How can a small protein grip a surface that mixes oily side chains, charged groups and the exposed backbone of a β-strand? Hydrophobic groups gain from being covered, while polar groups that give up water need new partners. The target posing this problem is a DUF4258 domain-containing protein from Bacillota, possibly a single domain of it.

Target sequence: MSAKVIKAFRKRIEENVKKLFKEGSVKWDPHALAELDNDDITTEEVKAAIDSIELIELYWTHGYYSPKCLLYISIPGKPHTHIVTILSDTHVYVKTGYIVSDAKKFKSDGKTRVKDFEK

Starting minibinder, 94 residues: SAERAEIIAELRSLLRALLAAGHRPNEPNEYEEEEGFGDEFDEGRPYVRFRFEDDALTYVPSDPGDTAFTQSQIATMLYYALRQFDKNADSVLQ

Predicted complex (target, then binder):
């Protein structure tokens, strides 16, 4: 894919996630609710901050059509936060969400992955 | 728009090349979309990870030695991307 297509694809996913969140077309995995609650983050806070999302990574499991999307989100008053979603034509499915705290995986900006396989 | 049409044309061209070589994408299904809560992407099932870095989409292995990267997975990514822009994406699978 060309750089132009990659940039448009990234932006299109972000736009579609925002649109569906604003329409209320969101389904929350019980695991995501538990993880966010452990980090003192409400679903209302996520929805209110949805315009701040940035798509950082895509994960494709073998045999699946839809990827999981790793989204950075900036929630006022909270440290850097990630949510993991599946974007369908009709809903955003939130699989998990958590405050970014593992310096072994991400740099202090919450967006830049540390090299994954260094020992 | 003209930009959208160029994006669609590139994605269709790339996907057609893989289809002509015999590589098929995964397609949406009722269970995947409706239940959307599969939890095995990190738990022993092979997966492919891509990172957005400015103007690039970079393949990133998720574990040491995990490089489960197939032409069918590339076709799936292209088809998924095409469906974000093109209402008639299914026509390419014809």
């Amino acid at each position: 894919m060309s750089a132009k297509v990659i940039k448009a694809f990234r932006k299109r996913i972000e736009e579609n996630v925002k649109k569906l969140f604003k329409e209320g077309s969101v389904k929350w995995d019980p695991h995501a609710l538990a993880e966010l609650d452990n980090d003192d983050i409400t679903t209302e806070e996520v929805k209110a901050a949805i315009d701040s999302i940035e798509l950082i990574e895509l994960y494709w499991t073998h045999g699946y059509y839809s990827p999981k999307c790793l989204l950075y989100i900036s929630i006022p008053g909270k440290p850097h936060t990630h949510i993991v979603t599946i974007l369908s034509d009709t809903h955003v499915y939130v699989k998990t969400g958590y405050i970014v705290s593992d310096a072994k995986k991400f740099k202090s900006d919450g967006k830049t992955r540390v090299k994954d396989f260094e020992k | 728009s003209a930009e959208r049409a160029e994006i669609i044309a590139e994605l269709r061209s790339l996907l057609r090349a893989l289809l002509a070589a015999g590589h098929r994408p995964n397609e949406p299904n009722e269970y995947e979309e409706e239940e959307g809560f599969g939890d095995e992407f990190d738990e022993g099932r092979p997966y492919v990870r891509f990172r957005f870095e400015d103007d690039a989409l970079t393949y990133v292995p998720s574990d040491p030695g995990d490089t489960a990267f197939t032409q069918s997975q590339i076709a799936t990514m292209l088809y998924y991307a095409l469906r974000q822009f093109d209402k008639n994406a299914d026509s390419v699978l014809q």

Every structure and outcome here is a computed prediction, untested in the laboratory.

At the start, the binder's first strand pairs with the target strand spanning I56 to W60. Its first and third helices cover target M1, V5 and F9, and several of its side chains surround target Y65 in a loop. Each round edits the parent, the best design so far. Target residues are always marked as such; all others belong to the binder.

Problem 1. What does E6D do in the first helix?

Solution. Predicted binding is about the same, so the parent stays. Aspartate is one methylene shorter than glutamate but keeps the salt bridge to target K4, whose flexible side chain can presumably reach either acid.

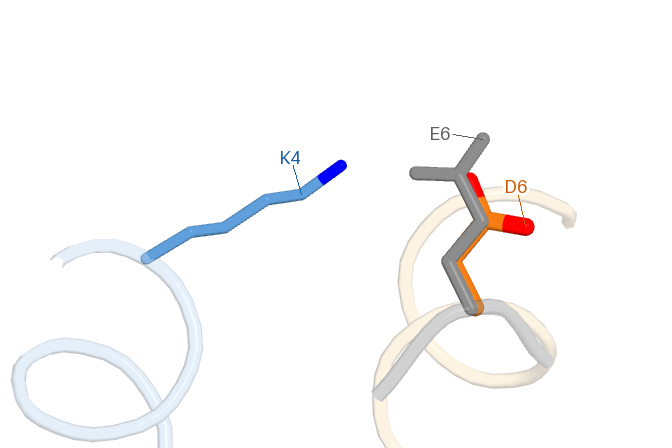
E6D beside target K4, with the old side chain in gray, the new one in orange and target residues in blue. The close-ups each come from a single predicted structure, whose polar contacts are dashed; some don't hold up in repeat predictions, and the text doesn't count them.

Problem 2. How does the design fare with L11P+L57I+Y79F?

Solution. It is a far poorer predicted binder and is dropped. In the parent, L11 rests on target M1 and V5, L57 on target I6, and Y79 on target Y65. The variant cannot be placed reliably on the target. Proline, which interrupts helical hydrogen bonding, is a natural suspect, but the three edits are not separated.

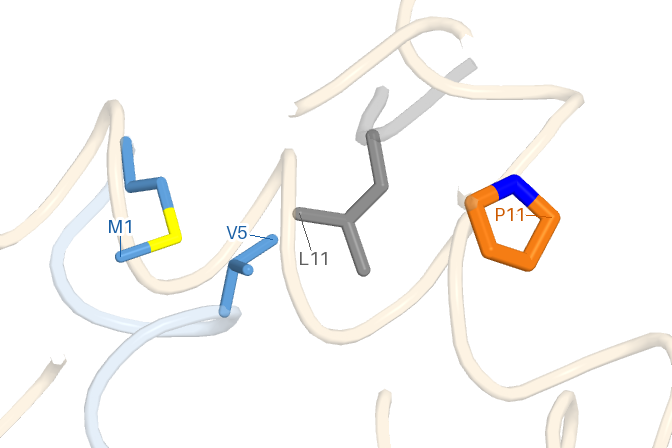
L11P near target M1 and V5, with the variant overlaid on the parent's pose.

Problem 3. What happens with L11F alone?

Solution. This too gives a far poorer predicted binder, and L11 stays. No dependable binding arrangement emerges. Phenylalanine is still hydrophobic, so the likely trouble is shape: its rigid ring may not fit where leucine meets target M1 and V5.

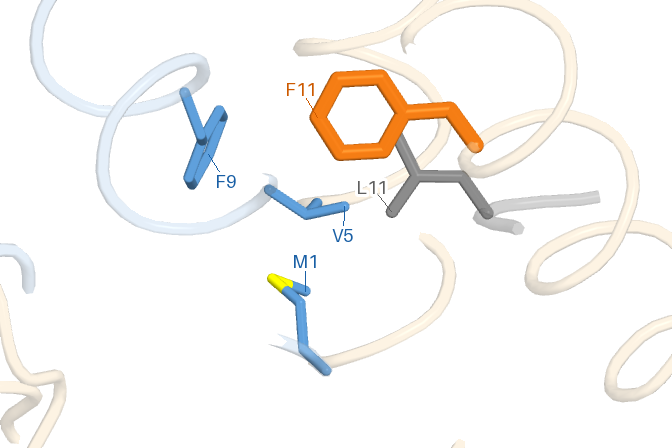
L11F with target M1, V5 and F9.

Problem 4. What is the effect of E33P+F37Y+Y80F?

Solution. The variant is a better predicted binder and becomes the parent. In the third helix, Y80 loses its hydroxyl and its hydrogen bond to the backbone of target L87. F80 keeps the packing against target F9, W60, Y65 and P67 and adds target I13 and L87, a largely nonpolar setting that plausibly suits a plain ring.

In the second helix, where E33 hardly reached the target, P33 lies against target I86 and Y93, and its backbone hydrogen-bonds to target K95. Loop residue Y37 only grazes target D29, whereas F37 leaned on target D29 and K95. This round cannot assign the gain to any one edit.

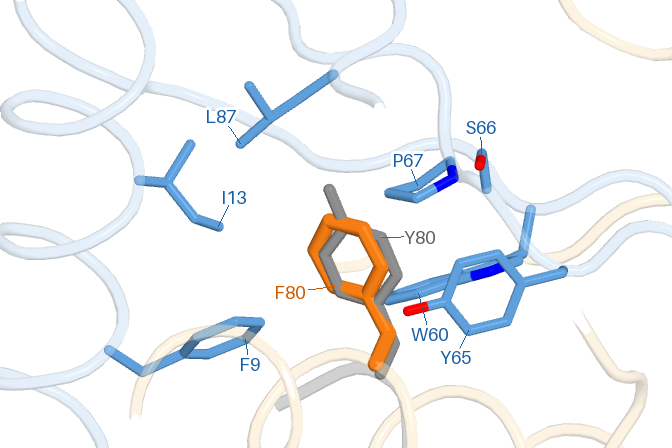
Y80F among target F9, I13, W60, Y65, P67 and L87.

Problem 5. Where does I7R+D54R+A81T lead?

Solution. It leads to a far poorer predicted binder, which is discarded. I7 covered target V5 and A8; R7 instead brings a positive charge near target R12. T81 adds target P67 to alanine's contact with target F9, and position 54 stays peripheral. The binder shifts, and E3 and E6 lose hold of target K4. Repulsion at 7 and crowding at 81 are both plausible causes.

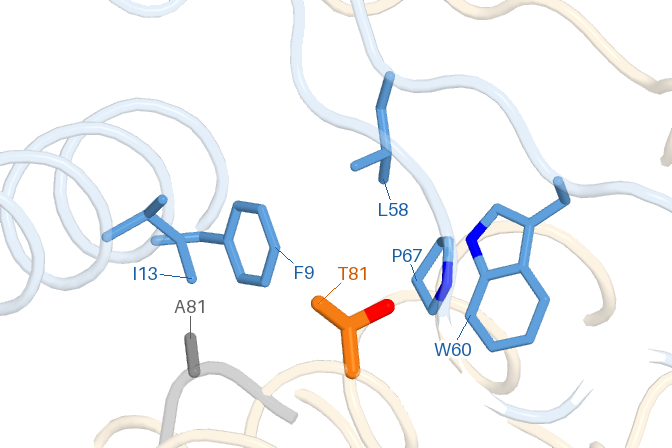
A81T with target F9, I13, L58, W60 and P67, the parent overlaid on the new pose.

Problem 6. What does F52G do in the first strand?

Solution. The result is a poorer predicted binder, so F52 remains. Its ring contacts target I6, F9, R10, L55 and L58, while its backbone pairs with target I56. Glycine offers only a backbone hydrogen bond to target R10. The ring probably anchors this end of the strand between the target's helix and sheet.

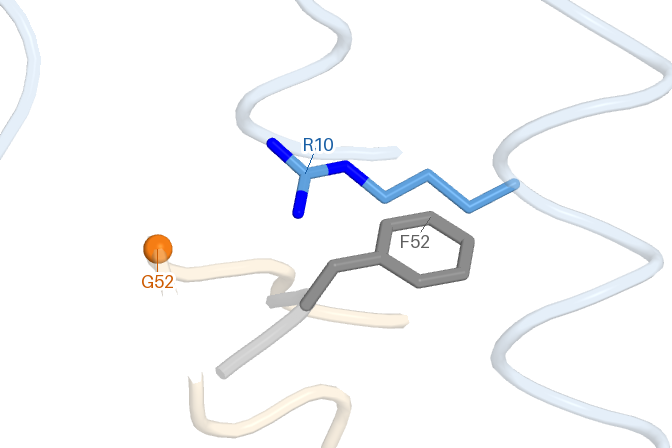
F52G near target R10, the parent overlaid on the new pose.

Problem 7. How does the same strand respond to V48W?

Solution. The variant is a comparable predicted binder and is not kept. Tryptophan preserves the backbone hydrogen bond to target W60 and adds packing on target W60, T61 and H62. Meanwhile F69 loses its contact with target H62, so the larger ring may simply trade one interaction for another.

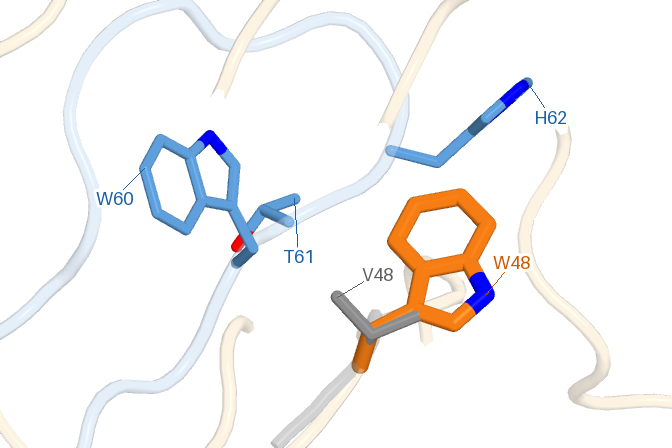
V48W alongside target W60, T61 and H62.

Problem 8. What comes of L14I+R51K+F52V?

Solution. Together they make a poorer predicted binder, and the parent stands. I14 still touches target M1. K51 keeps arginine's charge but loses its salt bridges to target E57 and D116. V52 retains the strand pairing yet no longer reaches target I6 and F9. Shorter reach at either strand position could explain the decline, which comes despite a new salt bridge from D54 to target R10.

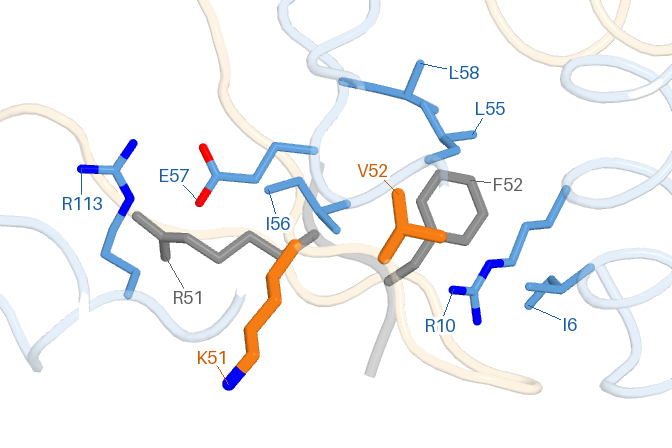
F52V and R51K with target I6, R10, L55 through L58, and R113.

Problem 9. Does F69I, in the third helix, change anything?

Solution. Predicted binding is essentially unchanged, and F69 is retained. Phenylalanine leans on target H62, whereas isoleucine finds no lasting partner on the target. That contact appears dispensable.

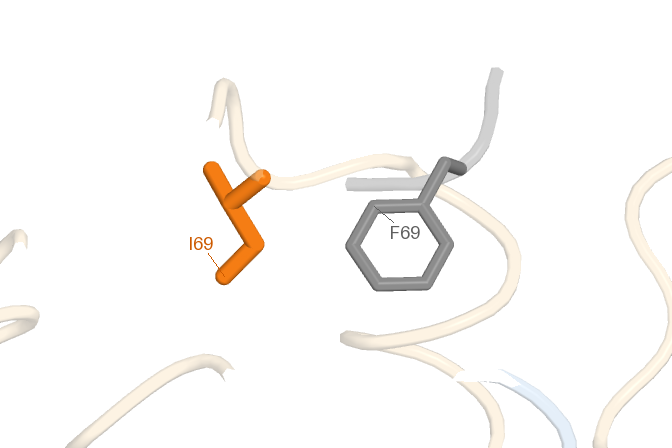
F69I, the parent overlaid on the new pose, with no target residue near enough to draw.

Problem 10. How does L57W+T58Y+F69L compare with the parent?

Solution. It is a poorer predicted binder and is set aside. In the second strand, L57 contacts target I6, but W57 meets target W60 instead, and nearby D55 loses target A3. Neither Y58 nor L69 holds a steady target contact. Since position 69 tolerated isoleucine, the bulky strand edits are the likelier cause, though neither is tested alone.

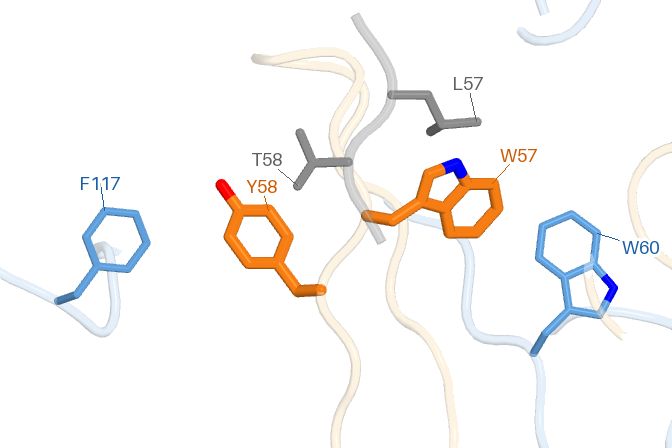
L57W and T58Y with target W60 and F117, the parent overlaid on the new pose.

Problem 11. What follows from E3R+P33L+F85K?

Solution. A far poorer predicted binder follows, and none of the edits is kept. With no trustworthy complex to inspect, only the parent offers clues. R3 would put a positive charge beside target K4, and L33 replaces the proline against target I86 and Y93. K85 swaps a ring lying on target A8, F9 and R12 for another positive charge. The basic target helix may repel both new cations.

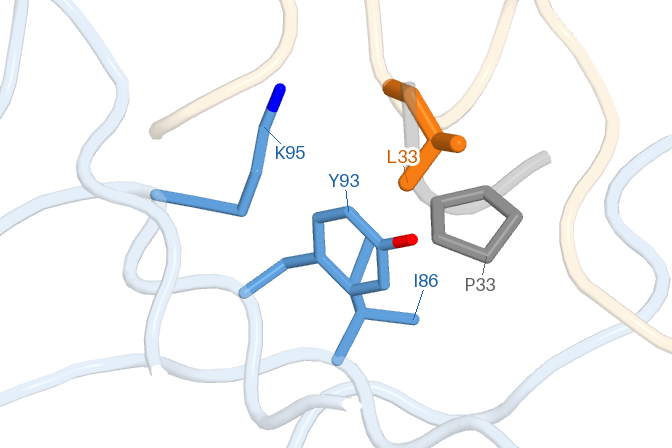
P33L with target I86, Y93 and K95.

Problem 12. What does N26K+E27W+F80L bring?

Solution. The variant is about as good a predicted binder as the parent, which stays. K26 gives up asparagine's packing on target G63 through Y65 and its hydrogen bond to the backbone of target Y64. W27 makes no stable contact. L80 still meets target F9, W60 and P67, but not target I13, Y65 or L87. The contacts do not explain why these losses cost so little.

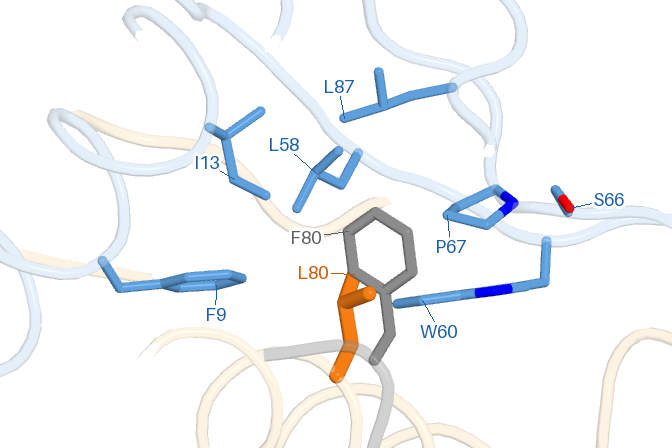
F80L among target F9, I13, W60, P67 and L87.

Problem 13. How does E27N+V48L+A56G turn out?

Solution. This is a poorer predicted binder and goes no further. L48 keeps the backbone bond to target W60, and positions 27 and 56 remain marginal. Elsewhere, E32 loses its packing on target Y65 and its hydrogen bonds to the backbone of target Y65 and S66. The harm may be indirect, through a rearranged loop or a strand loosened by glycine.

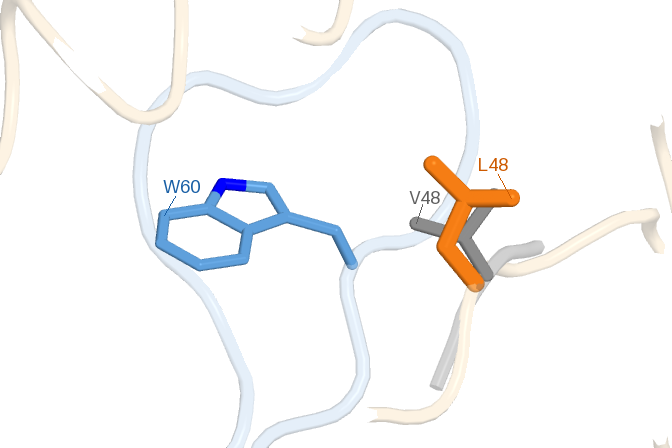
V48L next to target W60.

Problem 14. What happens when P33E restores the starting residue?

Solution. The reversal yields a better predicted binder, which becomes the parent. Glutamate gives up proline's packing on target I86 and Y93, moves its backbone hydrogen bond from target K95 to target Y93, and sits near the like charge of target D89. These contacts hardly explain a gain; perhaps glutamate suits the second helix better. The benefit of round 4 thus appears to lie with F37Y+Y80F, which both carry forward.

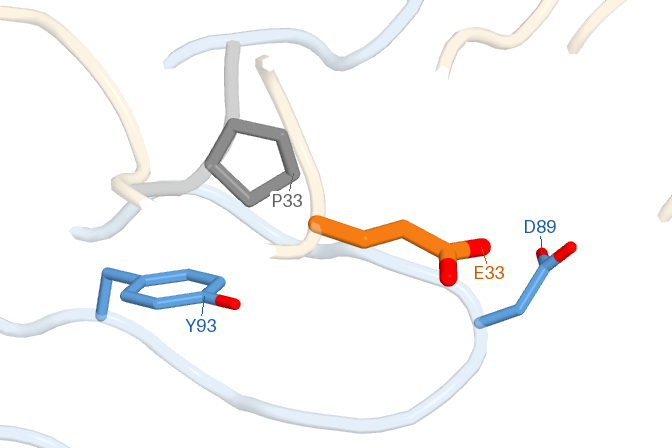
P33E with target D89 and Y93, the parent overlaid on the new pose.

Problem 15. What does the loop edit N29Q do?

Solution. It leaves predicted binding much as it was and is not adopted. N29 has no consistent target contact, and the longer glutamine merely brushes target G63, probably too lightly to matter.

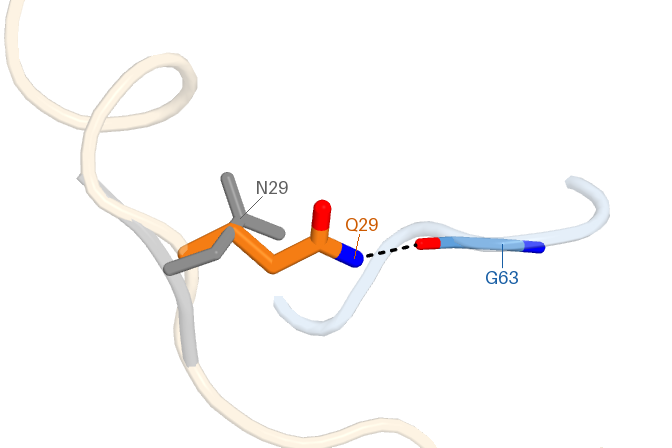
N29Q near target G63.

Problem 16. And what of N29Q+Q71L+Q73K?

Solution. The variant is a similar predicted binder, so the parent is retained. Positions 29 and 71 engage the target steadily neither before nor after. Q73 hydrogen-bonds to the backbone of target W60, while K73 packs against that residue, possibly an even exchange. N26 and R45 lose hydrogen bonds to target Y64 at no evident net cost.

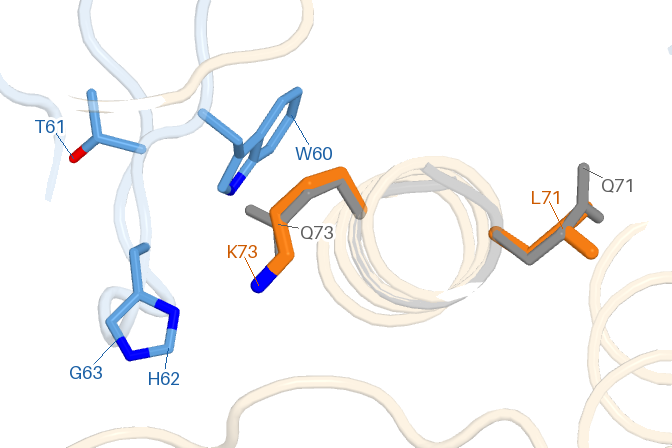
Q73K and Q71L with target W60, T61, H62 and G63.

The best design overall comes from round 14. It differs from the start only by F37Y+Y80F and is a better predicted binder, with a confidently modelled interface. In this complex Y37 rests on target Y64, S66, K68 and I86 and hydrogen-bonds to the backbone of target S66, so either edit, or both, could supply the gain.

Final sequence: SAERAEIIAELRSLLRALLAAGHRPNEPNEYEEEEGYGDEFDEGRPYVRFRFEDDALTYVPSDPGDTAFTQSQIATMLYFALRQFDKNADSVLQ

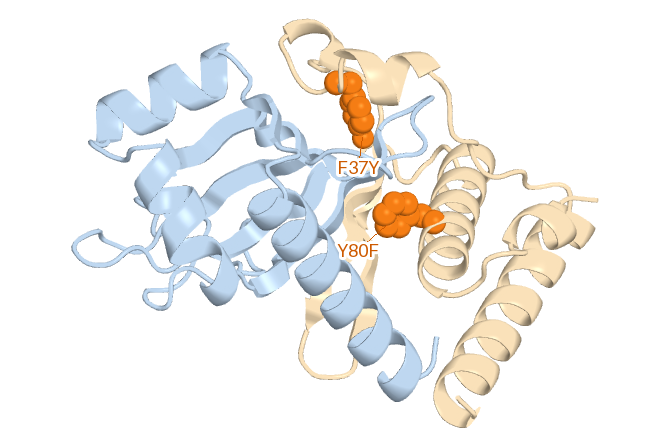
The whole final complex, with the target in pale blue, the binder in pale orange and the side chains changed by F37Y+Y80F as orange spheres.

The predictions favor a binder that pairs its strand, through V48, F50 and F52, with the target's strand and surrounds that seam with well-fitted hydrophobic groups. The clearest preferences are a large ring at 52, reaching target I6 and F9, and leucine at 11 against target M1 and V5. Tyrosine at 37 together with a nonpolar residue at 80 is also favored. Combined edits suggest, less firmly, keeping I7, L57 and F85 on the target helix, R51 beside target E57, and the hydrogen bonds from E32 to the target loop.

Positions 6, 29 and 69 tolerate the single edits tried, as does 48, where extra packing brings no predicted gain. The predictions argue against a bulky ring at 11, small residues at 52 and proline at 33, and probably against proline at 11 and new positive charges facing target K4 and R12.